Biochemist: The starting design is a nanobody against a eukaryotic BolA-like protein.

Target: MGVTKEGVEETLKAKLTPTHLVVIDTSGGCGASFDIEIASSNFEGKRLLERHRLVNAALAEELKDIHALSIRKALTPKQWEEQHPAPENLATA

Nanobody: EVQLVESGGGVVQPGGSLRLSCAASGFTLSDYYMHWVRQAPGKGPEWVSSILRYTYRTLYADSVKGRFTISRDNSKNTLYLQMNSLRPEDTALYYCARTNYATSSPSEYLRNVDYSSQGTLVTVSS

Backbone model:
């Protein structure tokens, strides 16, 4: 019944070789809408709009059946590592 | 041929120190995410530490923070784990592992390992 989370993941992995990928079905499992976080070296040197276009192009077949796609993060791998400095709480007893 | 060969394990008293080495061949360490993993007797694998591929940022499990330091020497293509203030609960088989994929959860690195070393035993006992 439409596009799956796993299918979107496989396509993005194959076409954009991400070092970080999160795909969330935001339609309650119906495959009608997704949120995406992705880090890929294919985004190096590209502005955000161009990065979004790369994601949309990679998912061209899936987008025929998807009603909404939100790209929450489209980062280079270095940007992702810099923005995810989840420092553990230090010295709290 | 990709290989990871670790060394430096042994028996040490509580409070002691050891340095583990993991020599890589067939690939360049800095092109991958690199990790130390340990497995205590009767337990499953536990992620210990990582060094990130692009920023070289280091990450540690809460149980070892402040005591262990991951590092690498690119000229020797070798990964290190400096272990200080060792405790009996640090007793385990330690091995290094390579991944191509970062996650937002350090424990998920264990699911994405493509190559790992065989392991070197560290025993902390009086």
């Amino acid at each position: 019944m439409g596009v799956t989370k796993e299918g979107v993941e496989e396509t993005l992995k194959a076409k954009l070789t991400p070092t970080h990928l999160v795909v969330i079905d935001t339609s309650g499992g119906c495959g009608a809408s997704f949120d995406i976080e992705i880090a890929s070296s294919n985004f190096e040197g590209k502005r955000l709009l161009e990065r979004h276009r790369l994601v949309n192009a990679a998912l061209a077949e899936e987008l025929k059946d998807i009603h909404a796609l939100s790209i929450r993060k489209a980062l280079t791998p270095k940007q992702w590592e810099e923005q995810h400095p989840a420092p553990e709480n230090l010295a709290t007893a | 041929e990709v290989q990871l060969v670790e060394s430096g394990g042994g028996v040490v008293q509580p409070g002691g120190s050891l340095r583990l080495s993991c020599a890589a061949s067939g690939f360049t360490l800095s092109d991958y995410y690199m990790h130390w993993v340990r497995q205590a007797p009767g337990k499953g694998p536990e992620w210990v530490s990582s060094i990130l591929r692009y920023t070289y940022r280091t990450l540690y499990a809460d149980s070892v923070k402040g005591r262990f330091t991951i590092s690498r020497d690119n000229s020797k293509n070798t990964l290190y784990l400096q272990m200080n203030s060792l405790r009996p609960e640090d007793t385990a088989l330690y091995y290094c592992a390579r991944t191509n994929y970062a996650t937002s959860s350090p424990s998920e690195y264990l699911r994405n390992v493509d190559y790992s070393s065989q392991g070197t035993l560290v025993t902390v006992s009086s």

Numbering each chain sequentially, how does the binder sit?

Structural biologist: Its Tyr33, Leu52, Tyr54 and Thr55 surround Glu81 on a target helix. In its CDR3 loop, Tyr101 lies along target strand residues Thr19 to Leu21, while Ala102 pairs backbones with Thr19 and rests against target Trp80. All structures and outcomes here are computed, not measured.

Biochemist: What affinity change is expected from Leu52Arg + Arg53Gly?

Structural biologist: A large decrease. Binder Leu52 originally lies against target Glu81, while Arg53 only grazes the target. The variant cannot be placed reliably, so its contacts are unknown. Arginine might seem to suit a glutamate, but it may fit poorly here, and glycine may loosen the loop.

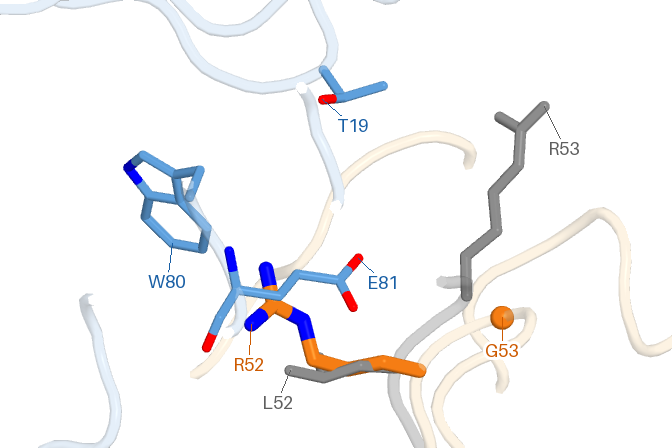
Leu52Arg + Arg53Gly on the earlier pose, with old side chains gray, new ones orange, and target Thr19, Trp80 and Glu81 blue. Each close-up shows one of several predicted models, with close polar atoms joined by dashes; the text counts only contacts that most of the models share.

Biochemist: Does Tyr101Met + Ser104Arg + Pro106Gln leave binding unchanged?

Structural biologist: No, predicted binding rises, making this the running best. Met101 keeps tyrosine's strand packing but loses its hydrogen bond to target Leu21. Binder positions 104 and 106, previously hardly engaged, now form backbone hydrogen bonds with target Glu88, and Gln106 lies along target Pro87 to Asn89. Replacing proline frees a backbone NH, which may help, though no edit is isolated.

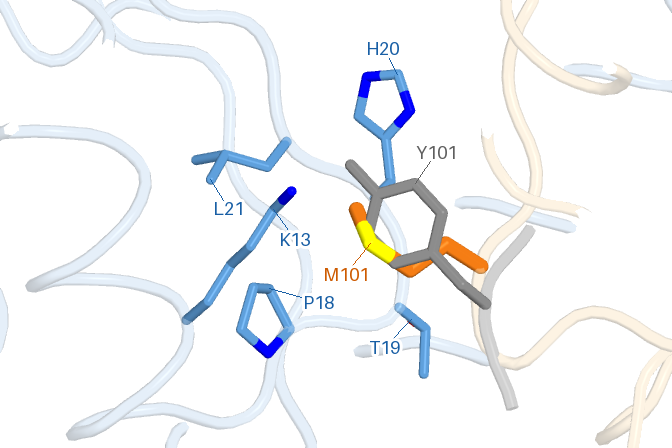
Tyr101Met beside target Thr19, His20 and Leu21.

Biochemist: Does Leu52Asn + Thr55Lys retain, exceed or fall short of the running best's binding?

Structural biologist: It is predicted to fall far short, with no dependable pose. Both original residues touch target Glu81, and Thr55 hydrogen-bonds to it. Losing leucine's nonpolar surface and threonine's compact hydroxyl may outweigh any attraction from lysine.

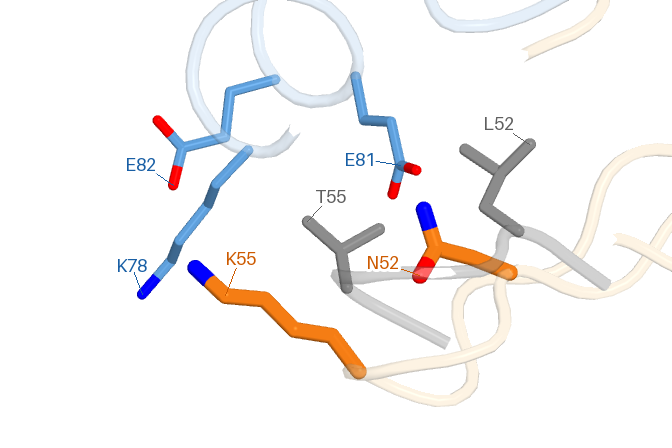
Leu52Asn + Thr55Lys on the earlier pose, near target Lys78, Glu81 and Glu82.

Biochemist: Any binding benefit from Ala102Leu + Ser105Glu?

Structural biologist: Yes, a predicted benefit, and both edits carry forward. Leu102 keeps alanine's contacts with target Thr19, His20 and Trp80, while Glu105 has no stable contact where serine had faint ones. The pose shifts, and binder Arg57 and Tyr109 hydrogen-bond to target His84, so the gain may be indirect.

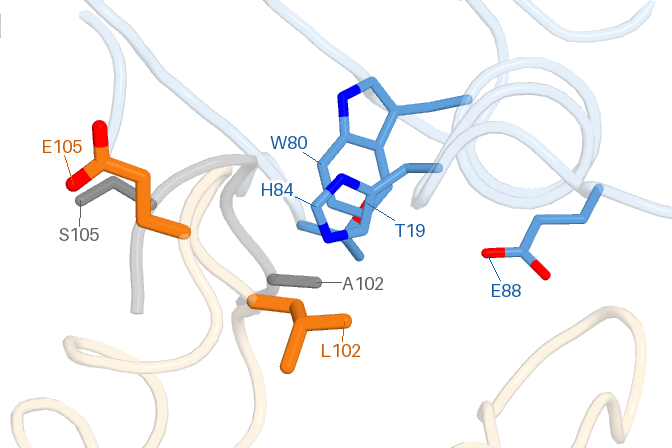
Ala102Leu + Ser105Glu with target Thr19, Trp80, His84 and Glu88.

Biochemist: Up, down or flat: binding after Leu52Phe + Met101Tyr + Tyr109Ile?

Structural biologist: Sharply down in the prediction, with no trustworthy placement. The replaced residues touch target Glu81, the stretch from Pro18 to Leu21, and His84, respectively. Phenylalanine may crowd Glu81, and isoleucine cannot reproduce tyrosine's hydrogen bonding.

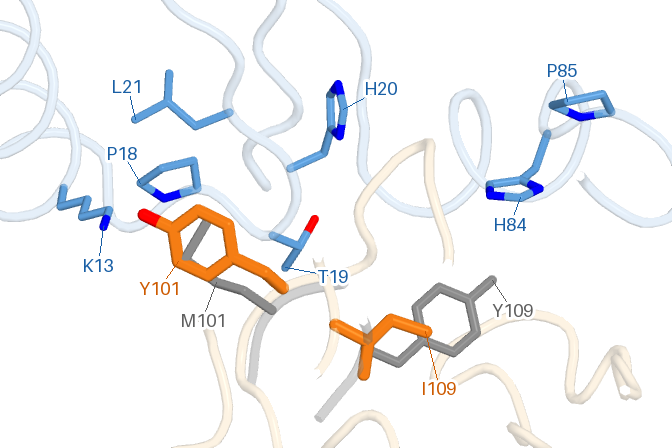
Met101Tyr + Tyr109Ile with target Pro18 to Leu21, His84 and Pro85.

Biochemist: How is affinity expected to change with Leu102Ala + Thr103Tyr?

Structural biologist: It increases, giving a new running best. Ala102 keeps leucine's contacts, suggesting that bulk is unnecessary there. Tyr103, like threonine, only brushes the target. Binder Trp47 and Leu59 gain packing against target Pro87 and Ala86, but hydrogen bonds from binder Arg53, Arg57 and Tyr109 disappear, and Arg104 nears the like-charged target Lys73. These mixed changes do not clearly explain the gain.

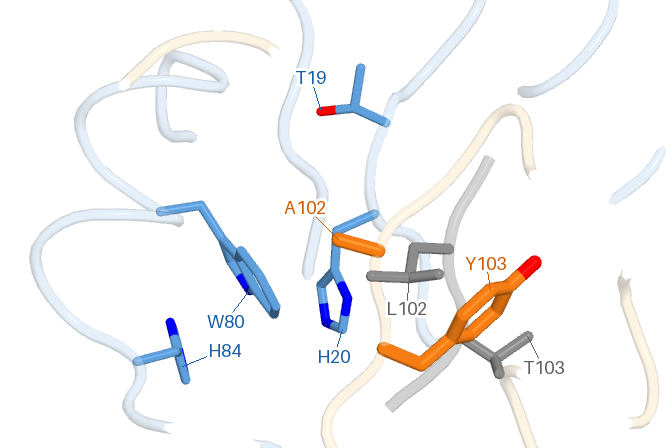
Leu102Ala + Thr103Tyr beside target Thr19, His20, Trp80 and His84.

Biochemist: Does binding stay the same with Arg53His + Tyr54Arg?

Structural biologist: No, modelled binding drops steeply, and the pose is uncertain. Binder Arg53 makes little contact, but Tyr54 spans target Thr19, Pro77, Lys78 and Glu81. Arginine there removes an aromatic surface and could put positive charge beside Lys78.

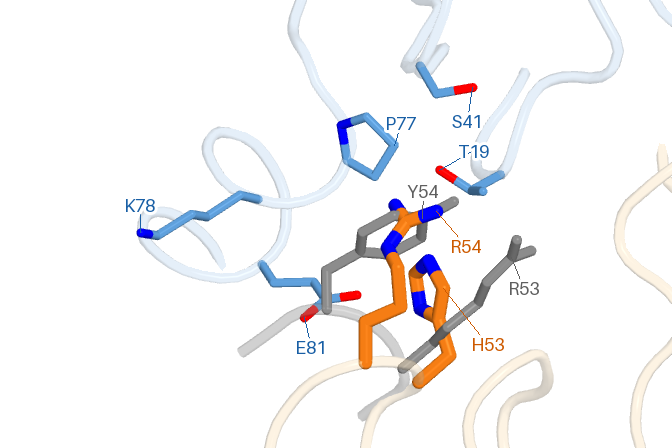
Arg53His + Tyr54Arg on the earlier pose, near target Thr19, Pro77, Lys78 and Glu81.

Biochemist: Does Leu52Arg + Tyr54Trp match, beat or trail the running best?

Structural biologist: It trails far behind in predicted binding, without a reliable pose. Both original residues fit against target Glu81. Tryptophan keeps aromatic character, but both replacements are larger and may overfill the space.

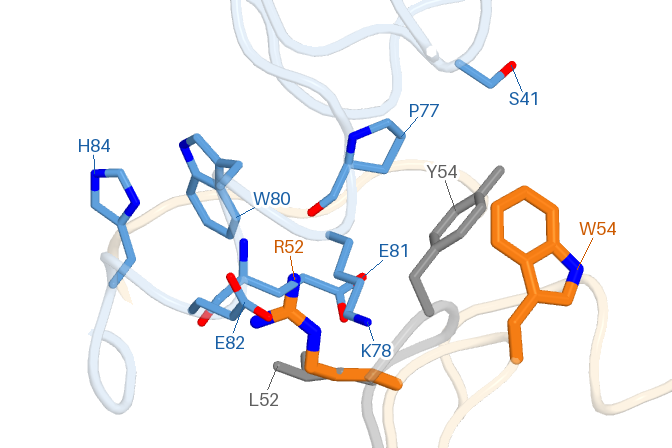
Leu52Arg + Tyr54Trp on the earlier pose, near target Pro77, Lys78, Trp80 and Glu81.

Biochemist: Is there any benefit from Tyr33Gln + Arg104His + Gln106Asp?

Structural biologist: None. It is a major predicted liability, and no convincing pose emerges. In the running best, Tyr33 hydrogen-bonds to target Glu81, Arg104 forms a salt bridge with target Glu37, and Gln106 lies against target Glu88. Mostly neutral histidine would probably lose that bridge, and aspartate could repel Glu88.

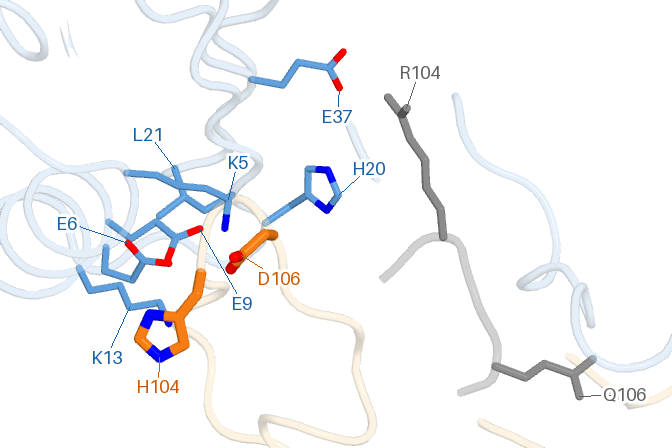
Arg104His + Gln106Asp on the earlier pose, with target His20, Leu21 and Glu37.

Biochemist: Is binding up, down or flat after Leu52Pro + Tyr109Phe?

Structural biologist: Predicted to be far down, with the new contacts unresolved. Beforehand, Leu52 touches target Glu81 and Tyr109 touches target Pro87. Phenylalanine keeps the ring, so backbone distortion by proline seems the likelier cause, though this trial cannot separate them.

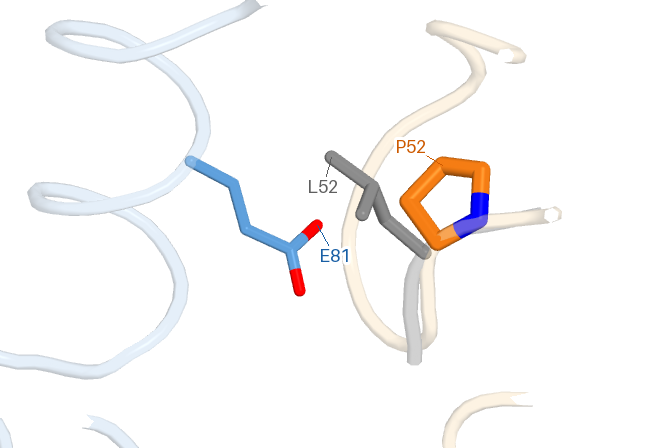
Leu52Pro beside target Glu81.

Biochemist: What is the expected affinity change for Tyr54Val + Glu105Asp?

Structural biologist: A large decrease. Val54 still meets target Lys78 and Glu81 but loses Thr19 and Pro77, while Asp105 loses glutamate's contact with target Leu90. The pose shifts, and binder Arg104 and Gln106 lose their backbone bonds to target Glu88. The shorter side chains may lack the necessary reach.

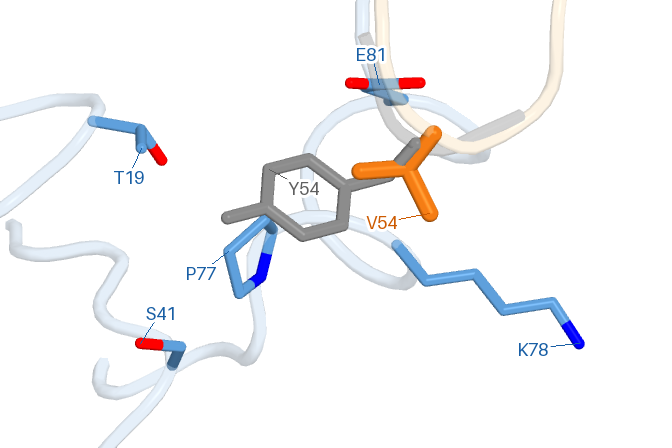
Tyr54Val with target Thr19, Pro77, Lys78 and Glu81.

Biochemist: Does Tyr54Met + Leu59Phe + Glu105His leave binding unchanged?

Structural biologist: No, predicted binding goes down. Met54 keeps tyrosine's helix contacts but loses target Thr19, and binder Thr55 slips off target Lys78. Phe59 broadens its contact from target Ala86 to His84 through Pro87, and His105 still touches target Leu90. Extra loop packing apparently does not compensate.

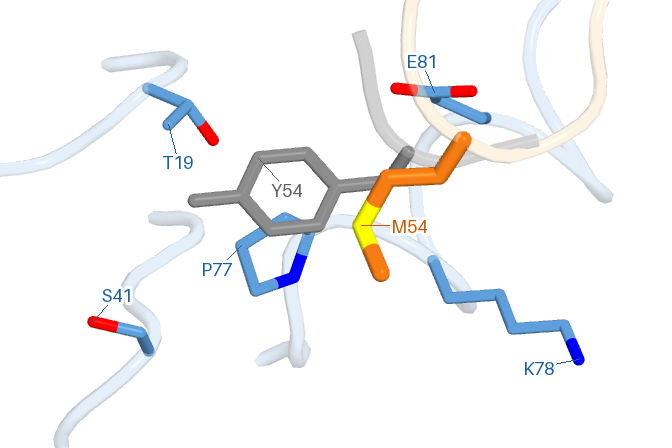
Tyr54Met with target Thr19, Pro77, Lys78 and Glu81.

Biochemist: Does Tyr54His + Ala102Asn retain, exceed or fall short of the running best's binding?

Structural biologist: It falls far short in the prediction and has no settled placement. Histidine may cover less of the target helix than Tyr54, while asparagine brings a polar amide where Ala102 meets target Trp80.

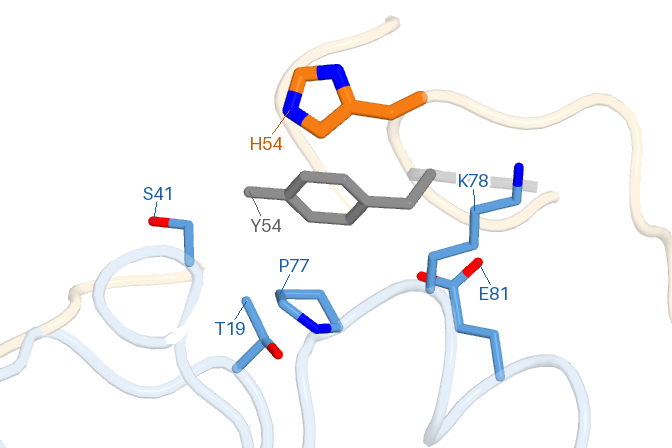
Tyr54His on the earlier pose, near target Thr19, Pro77, Lys78 and Glu81.

Biochemist: Any gain from Tyr56Gly + Met101Tyr + Tyr109Ile?

Structural biologist: None, computed binding suffers greatly. Tyr101 keeps target Thr19 but trades His20 and Leu21 for Lys13 and Pro18, and binder Arg104 stops packing against target His84. Ile109 still meets target Pro87, and binder position 56 remains peripheral. Poorer strand coverage or glycine's flexibility could be responsible.

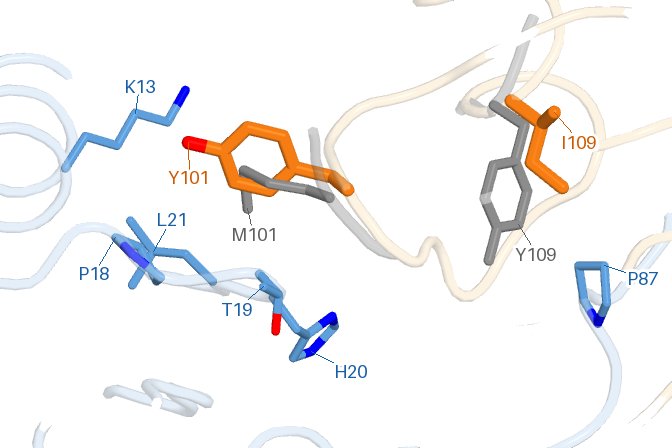
Met101Tyr + Tyr109Ile with target Lys13, Pro18 to Leu21, and Pro87.

Biochemist: Up, down or flat with Tyr33Phe + Arg104Ala + Tyr109Gly?

Structural biologist: Predicted binding is far down, and the pose moves. Phe33, lacking the hydroxyl, keeps target Thr19 but loses Glu81. Ala104 gives up target Glu37, His84 and Glu88, and Gly109 leaves target Pro87. Any of these losses could matter.

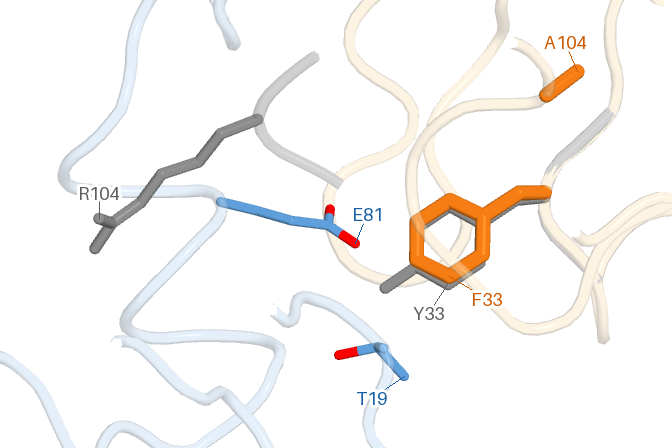
Tyr33Phe + Arg104Ala, with the old binder laid onto the new pose and target Thr19 and Glu81 drawn.

Biochemist: What affinity change is expected for Met101Tyr + Arg104Ser + Gln106Pro?

Structural biologist: A large decrease. Restoring these starting residues recovers Tyr101's hydrogen bond to target Leu21, but Ser104 and Pro106 only skim the target. That bond apparently cannot replace the salt bridge to target Glu37 and the backbone pairing with Glu88.

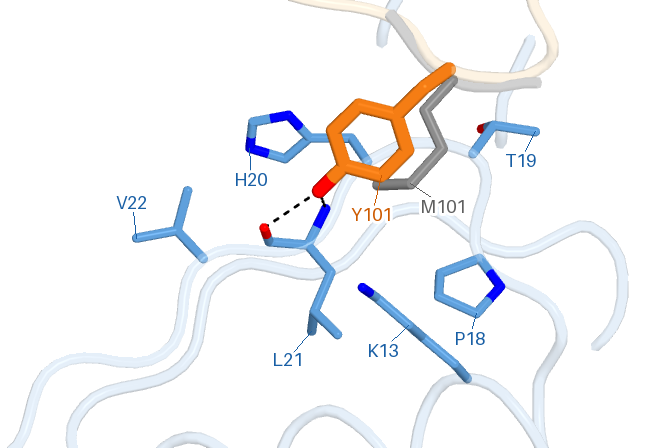
Met101Tyr beside target Thr19, His20 and Leu21.

Biochemist: Which design ranks best overall?

Structural biologist: The one carrying Tyr101Met + Thr103Tyr + Ser104Arg + Ser105Glu + Pro106Gln. It is predicted to bind far better than the start, with a confidently modelled interface.

Its sequence: EVQLVESGGGVVQPGGSLRLSCAASGFTLSDYYMHWVRQAPGKGPEWVSSILRYTYRTLYADSVKGRFTISRDNSKNTLYLQMNSLRPEDTALYYCARTNMAYREQSEYLRNVDYSSQGTLVTVSS

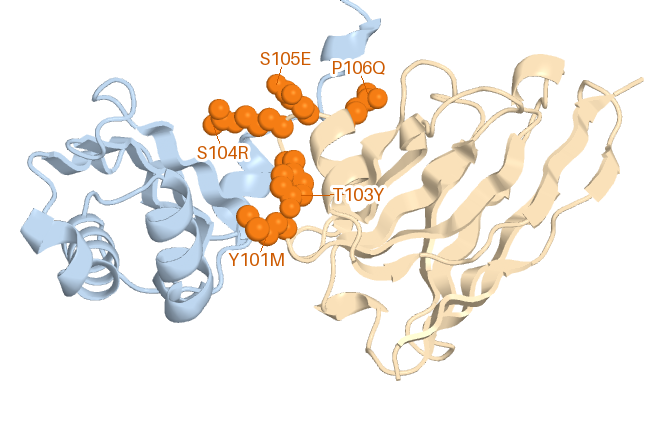
The final complex, with the target pale blue, the binder pale orange, and side chains that differ from the start as orange spheres.

Biochemist: What does this target want from a binder?

Structural biologist: The predictions favor enclosing target Glu81 with hydroxyls at binder positions 33 and 55, leucine at 52, and tyrosine's broad ring at 54. Along the target strand, they favor flexible, nonpolar Met101 and backbone pairing from position 102, where alanine suffices. They also favor positive Arg104 near target Glu37 and neutral, polar Gln106, both bonded to the backbone of target Glu88, with binder Trp47, Leu59, Glu105 and Tyr109 packing along that target loop.

They disfavor disturbing the Glu81 cluster, even with added positive charge, shortening binder Arg104, or putting proline or aspartate at 106. Because the edits always come in combinations, each preference remains an inference.